Scientist: The binder covers a patch of helices and loops on an N-acetylglutamate synthase-like GNAT family acetyltransferase from the Terrabacteria group, where hydrophobic side chains lie among charged ones.

The target sequence is: MLREAVESDVPAIGALMRRSVREVFPLFHDDRETAAAARYLTEPDTVLIEDRTYYVHEAGGQIVACGGWSRRDKLYTGSGAAPTDDRMLDPATEPARVRAMFVRGDWTRRGLGRAILARCEQAARAEGFGALVLMATLPGVPLYRSFGFRELRSTRIPLPNGVFLDGVSMEYPLSTAAG

The starting minibinder, of 94 residues, is: MSEEEREEREIDPEVEAEIERLARVDPELAEALRAYLRRPGANIAALTRILKARGLTQRAELRRAIREHVMEYGDDSPESLVRVIVRVVLRLAQ

How do they meet?

Colleague: The binder's helix 3 rests against target E23 and P26, while helix 4 covers target L27, F28, L138, V141 and P142. All structures and outcomes here come from computed predictions, not measurements. Each candidate is compared with the parent, the best design up to that point.

Scientist: What does S2A do in the binder's opening loop?

Colleague: It is predicted to be neutral. Serine only grazes target W107, and alanine has no lasting partner. Binder E4's salt bridge to target R110 disappears, as does a like-charge pairing of binder E5 with target D106. The parent stays.

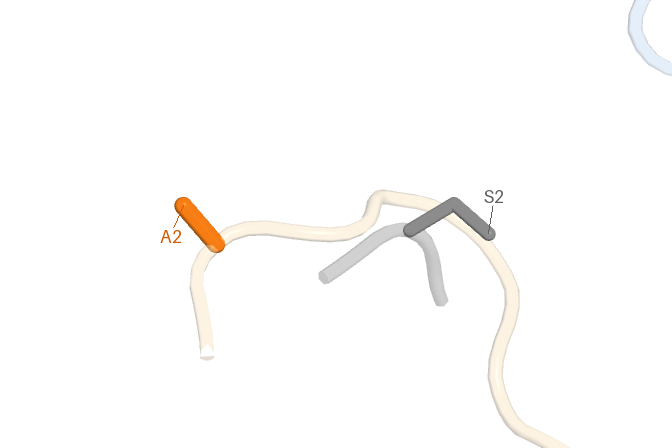
S2A with the old binder overlaid on the new pose, old side chain gray and new orange; target residues, blue in close-ups, are too distant to appear. Throughout, dashed lines are the polar contacts of just the one model drawn; the text counts only contacts that most of the models share.

Scientist: And I66L, in helix 4?

Colleague: Computed binding holds level, so I66 remains. Both side chains lie against target L27 and F28, suggesting that this hydrophobic spot accepts either shape.

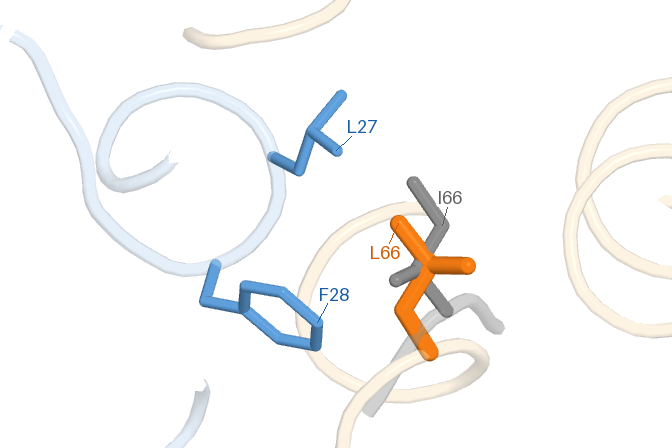
I66L beside target L27 and F28.

Scientist: What about M71R, further along that helix?

Colleague: Predicted affinity falls. Methionine touches target V141 and has a backbone hydrogen bond with R145. Arginine keeps that bond but trades V141 for a salt bridge to target E151, a hydrogen bond to S154 and contact with V168. The new polar bonds apparently cannot replace the hydrophobic fit.

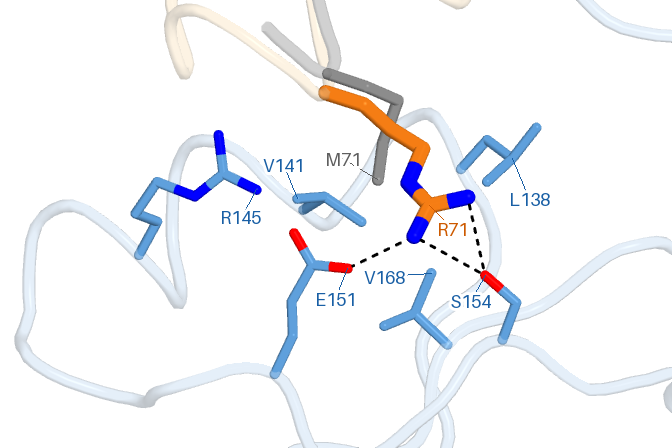
M71R among target V141, R145, E151, S154 and V168.

Scientist: How does T57F fare?

Colleague: It is far less likely to bind, by the model. This loop threonine sits against target P26, and with phenylalanine the binder cannot be placed reliably. The ring may be too bulky there.

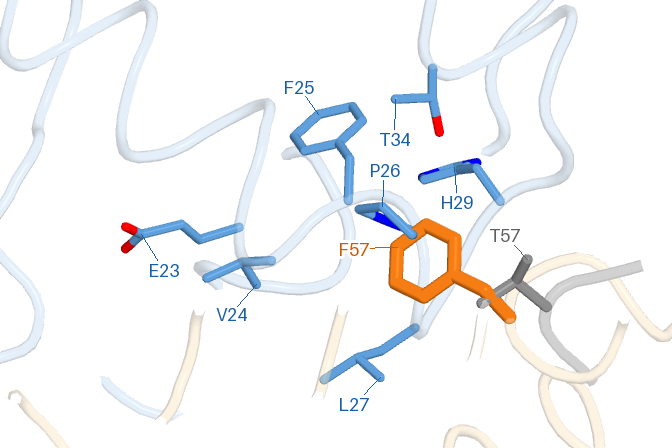
T57F overlaid on the parent's pose, near target F25, P26 and L27.

Scientist: Suppose helix 4 carries M71R+Y73E?

Colleague: That is a poorer predicted binder. R71 again leaves target V141 for E151 and S154, and here sits near the like charge of target R145. Binder Y73 brushes R145, whereas glutamate makes no stable contact. The second substitution does not rescue the arginine.

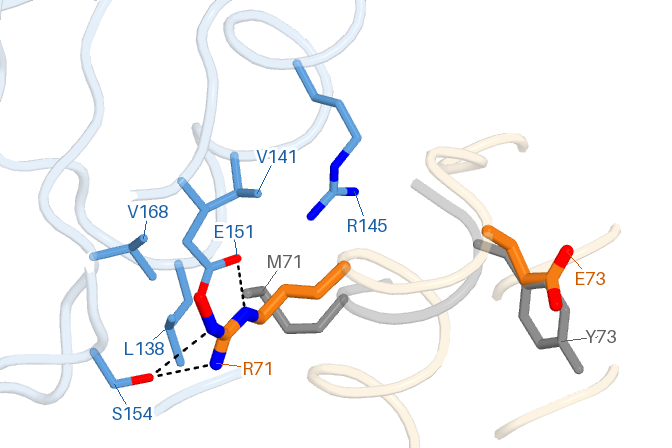
M71R+Y73E with target V141, R145, E151 and S154.

Scientist: And M71N+G74D?

Colleague: Computed binding goes down sharply, with no dependable pose. In the parent, M71 meets target V141, and the loop residue G74 skims target P142 and R145. Lost hydrophobic contact or lost glycine flexibility could be responsible, but the two cannot be separated.

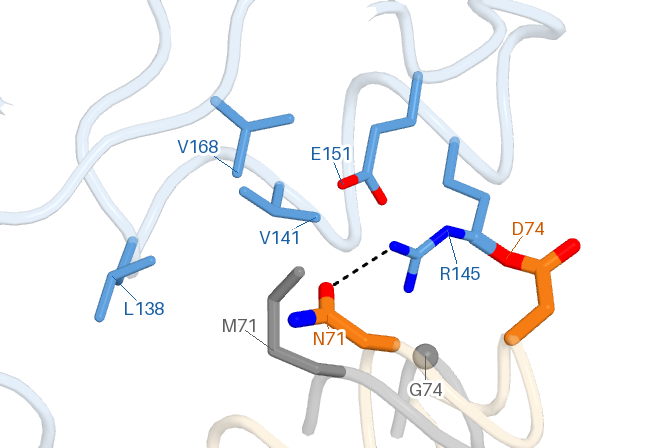
M71N+G74D near target L138, V141 and R145.

Scientist: What happens with M71L+E72R?

Colleague: Predicted affinity rises, and this candidate becomes the parent. Leucine keeps target V141 and the backbone bond with R145, and adds L138. Binder position 72 gives up a glancing contact with R145. Leucine plausibly suits these nonpolar neighbours, though neither substitution is tested alone.

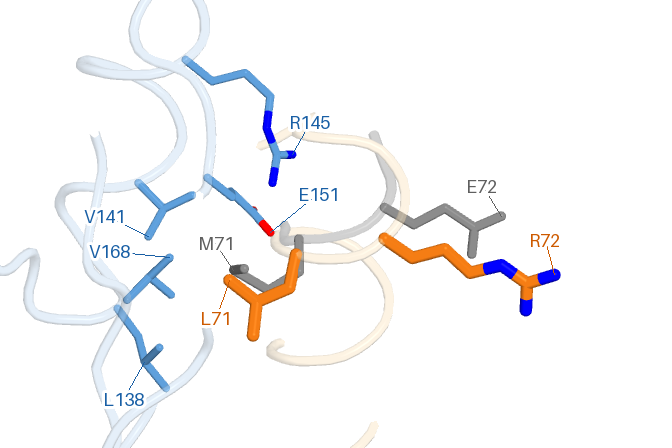
M71L+E72R near target L138, V141 and R145.

Scientist: How about I66V+R67M, also in helix 4?

Colleague: The pair is predicted to be strongly deleterious. The shorter valine holds target F28 but loses L27. In this parent, R67 lies against target F28 and L138, hydrogen-bonds to the F28 backbone and forms salt bridges with E33 and D166. Methionine retains only L138. Either substitution could account for the drop.

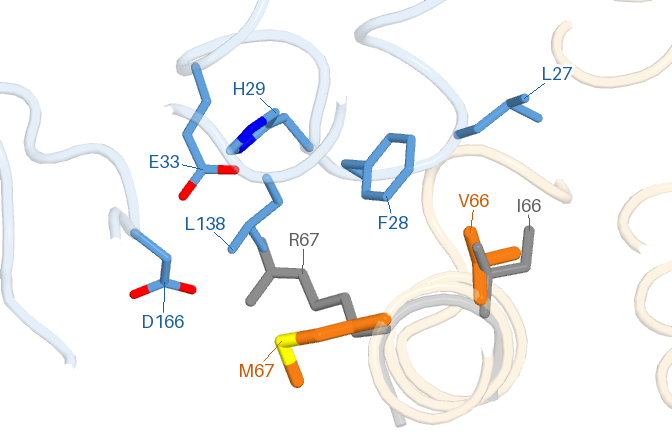
I66V+R67M with target L27, F28, E33, L138 and D166.

Scientist: What does L71E do?

Colleague: Predicted affinity falls steeply. Leucine nestles against target L138 and V141, while the glutamate candidate has no trustworthy pose. Placing a charge against those hydrophobic side chains is probably costly.

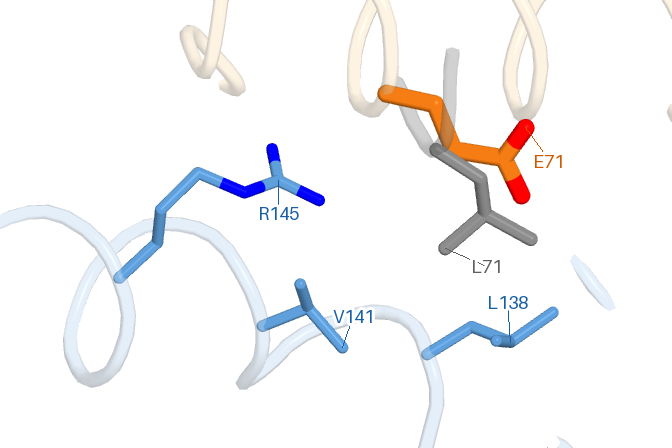
L71E beside target L138, V141 and R145.

Scientist: And R6E, back in the opening loop?

Colleague: This candidate is more likely to bind, by the model, and is carried forward. Arginine sits near the positive target R110, whereas glutamate only brushes target D106. With no new salt bridge at this position, relief of repulsion is the likely explanation.

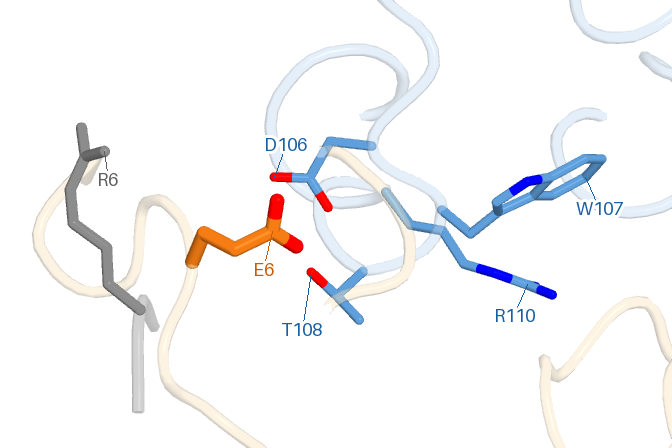
R6E near target D106, W107, T108 and R110.

Scientist: What about Y36L, in helix 2?

Colleague: Computed binding goes up substantially, making this the new parent. Neither side chain has a steady target partner, so direct contacts do not explain it. Elsewhere, binder N43 reaches target D106, binder I44 moves from target E23 to V24, and binder A45 gains a backbone-to-backbone hydrogen bond with target G105. Leucine may let helix 3 settle differently.

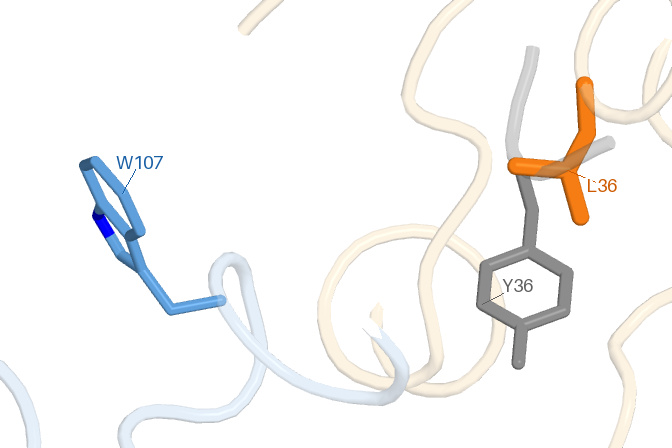
Y36L with target W107.

Scientist: How does R67V compare?

Colleague: Predicted affinity is about unchanged, and R67 stays. Valine loses the hydrogen bond to the target's F28 backbone but still touches F28 and L138. Those nonpolar contacts seem to matter more here than arginine's charge.

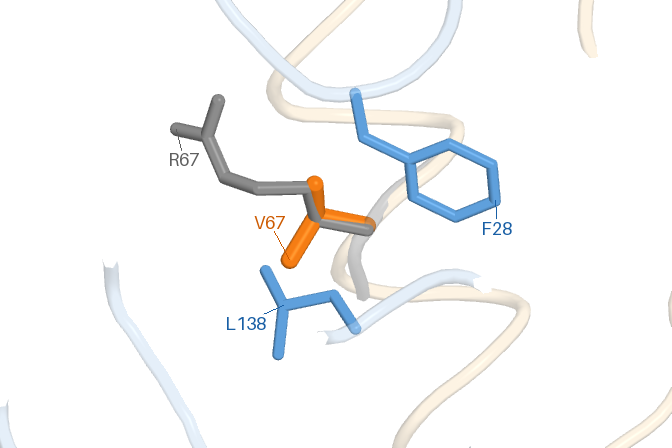
R67V beside target F28 and L138.

Scientist: And I66W+R67K?

Colleague: It is less likely to bind, by the model. Tryptophan still covers target L27 and F28. Lysine keeps target L138 and pairs with D166, but loses F28. Binder I44 also leaves target V24, and binder A45 loses its bond to target G105. Tryptophan's bulk or lysine's lost contact could each contribute.

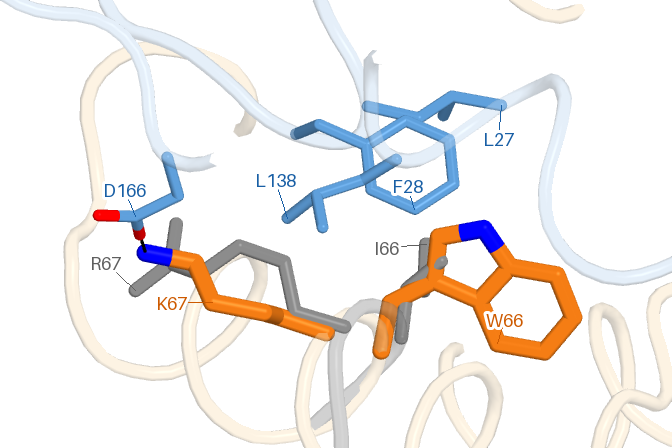
I66W+R67K with target L27, F28, L138 and D166.

Scientist: What comes of A45H+L71Y, spanning helices 3 and 4?

Colleague: Together they are predicted to be deleterious. Histidine hydrogen-bonds to target E23 and reaches V24, but loses D106 and the backbone bond with G105. Tyrosine leaves target L138 for E151, S154 and V168, much the same partners as R71. Both positions lose parent contacts, so neither can be singled out.

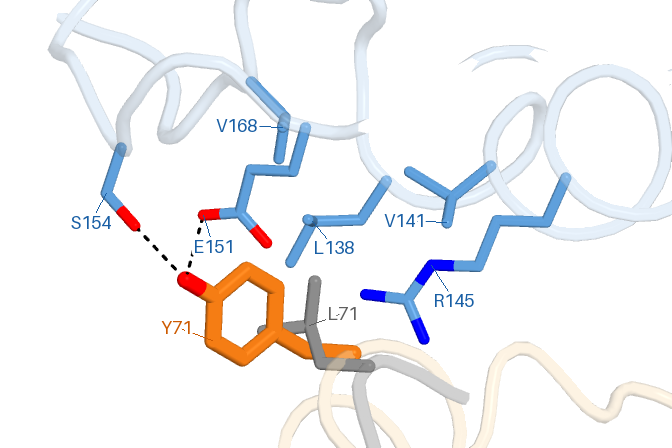
L71Y among target L138, R145, E151, S154 and V168.

Scientist: What does R67F give?

Colleague: A poorer predicted binder. The ring touches target L138 but loses arginine's contact and hydrogen bond with F28, and binder L71 slips off L138. Given the valine result, shape seems to count as well as hydrophobicity.

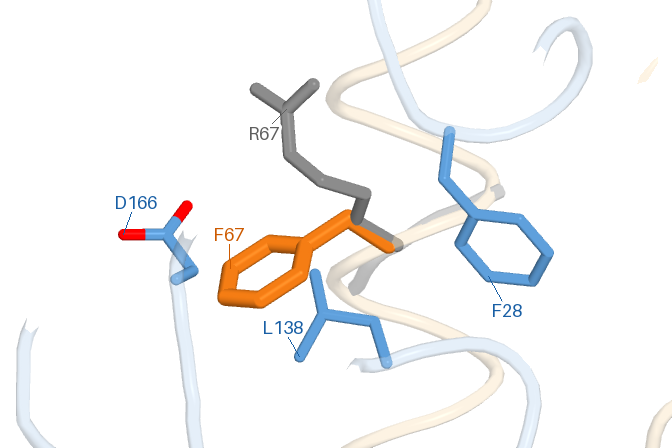
R67F near target F28, L138 and D166.

Scientist: And A45L?

Colleague: Computed binding goes down. Leucine touches target E23, G105 and D106, as alanine does, but the backbone hydrogen bond with G105 is gone. As with histidine, a larger side chain may hold the backbones apart.

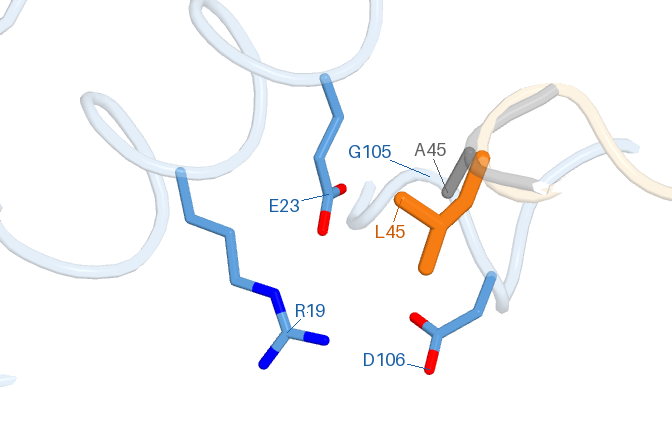
A45L beside target E23, G105 and D106.

Scientist: Which design comes out best overall?

Colleague: The one carrying R6E+Y36L+M71L+E72R. It is a far better predicted binder than the start, and its interface is modelled with confidence.

Its sequence is: MSEEEEEEREIDPEVEAEIERLARVDPELAEALRALLRRPGANIAALTRILKARGLTQRAELRRAIREHVLRYGDDSPESLVRVIVRVVLRLAQ

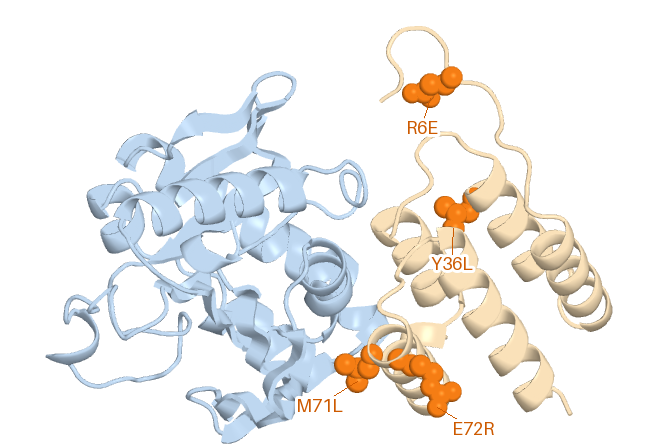
The final complex, target pale blue and binder pale orange, with side chains that differ from the start as orange spheres.

Scientist: So what does this target want from a binder?

Colleague: On helix 4, the predictions favor a close nonpolar fit. That means isoleucine or leucine at 66 against target L27 and F28, and a side chain at 67, such as arginine or valine, that meets both F28 and L138. At 71 they favor leucine or methionine near target L138 and V141. Charged residues there fare worse, as does phenylalanine at 67.

On helix 3, they favor a small alanine at 45, with its backbone bonded to target G105. Binder T48 against target E23, Q58 against D31, R63 and V70 against F28, and D76 against R109 also support the modelled interface, though these positions are untested.

Beyond those helices, the predictions favor threonine over a bulky ring at binder position 57, glutamate over arginine at 6, and leucine over tyrosine at 36, even without direct contact. They disfavor giving up existing hydrophobic contacts merely to add salt bridges or hydrogen bonds.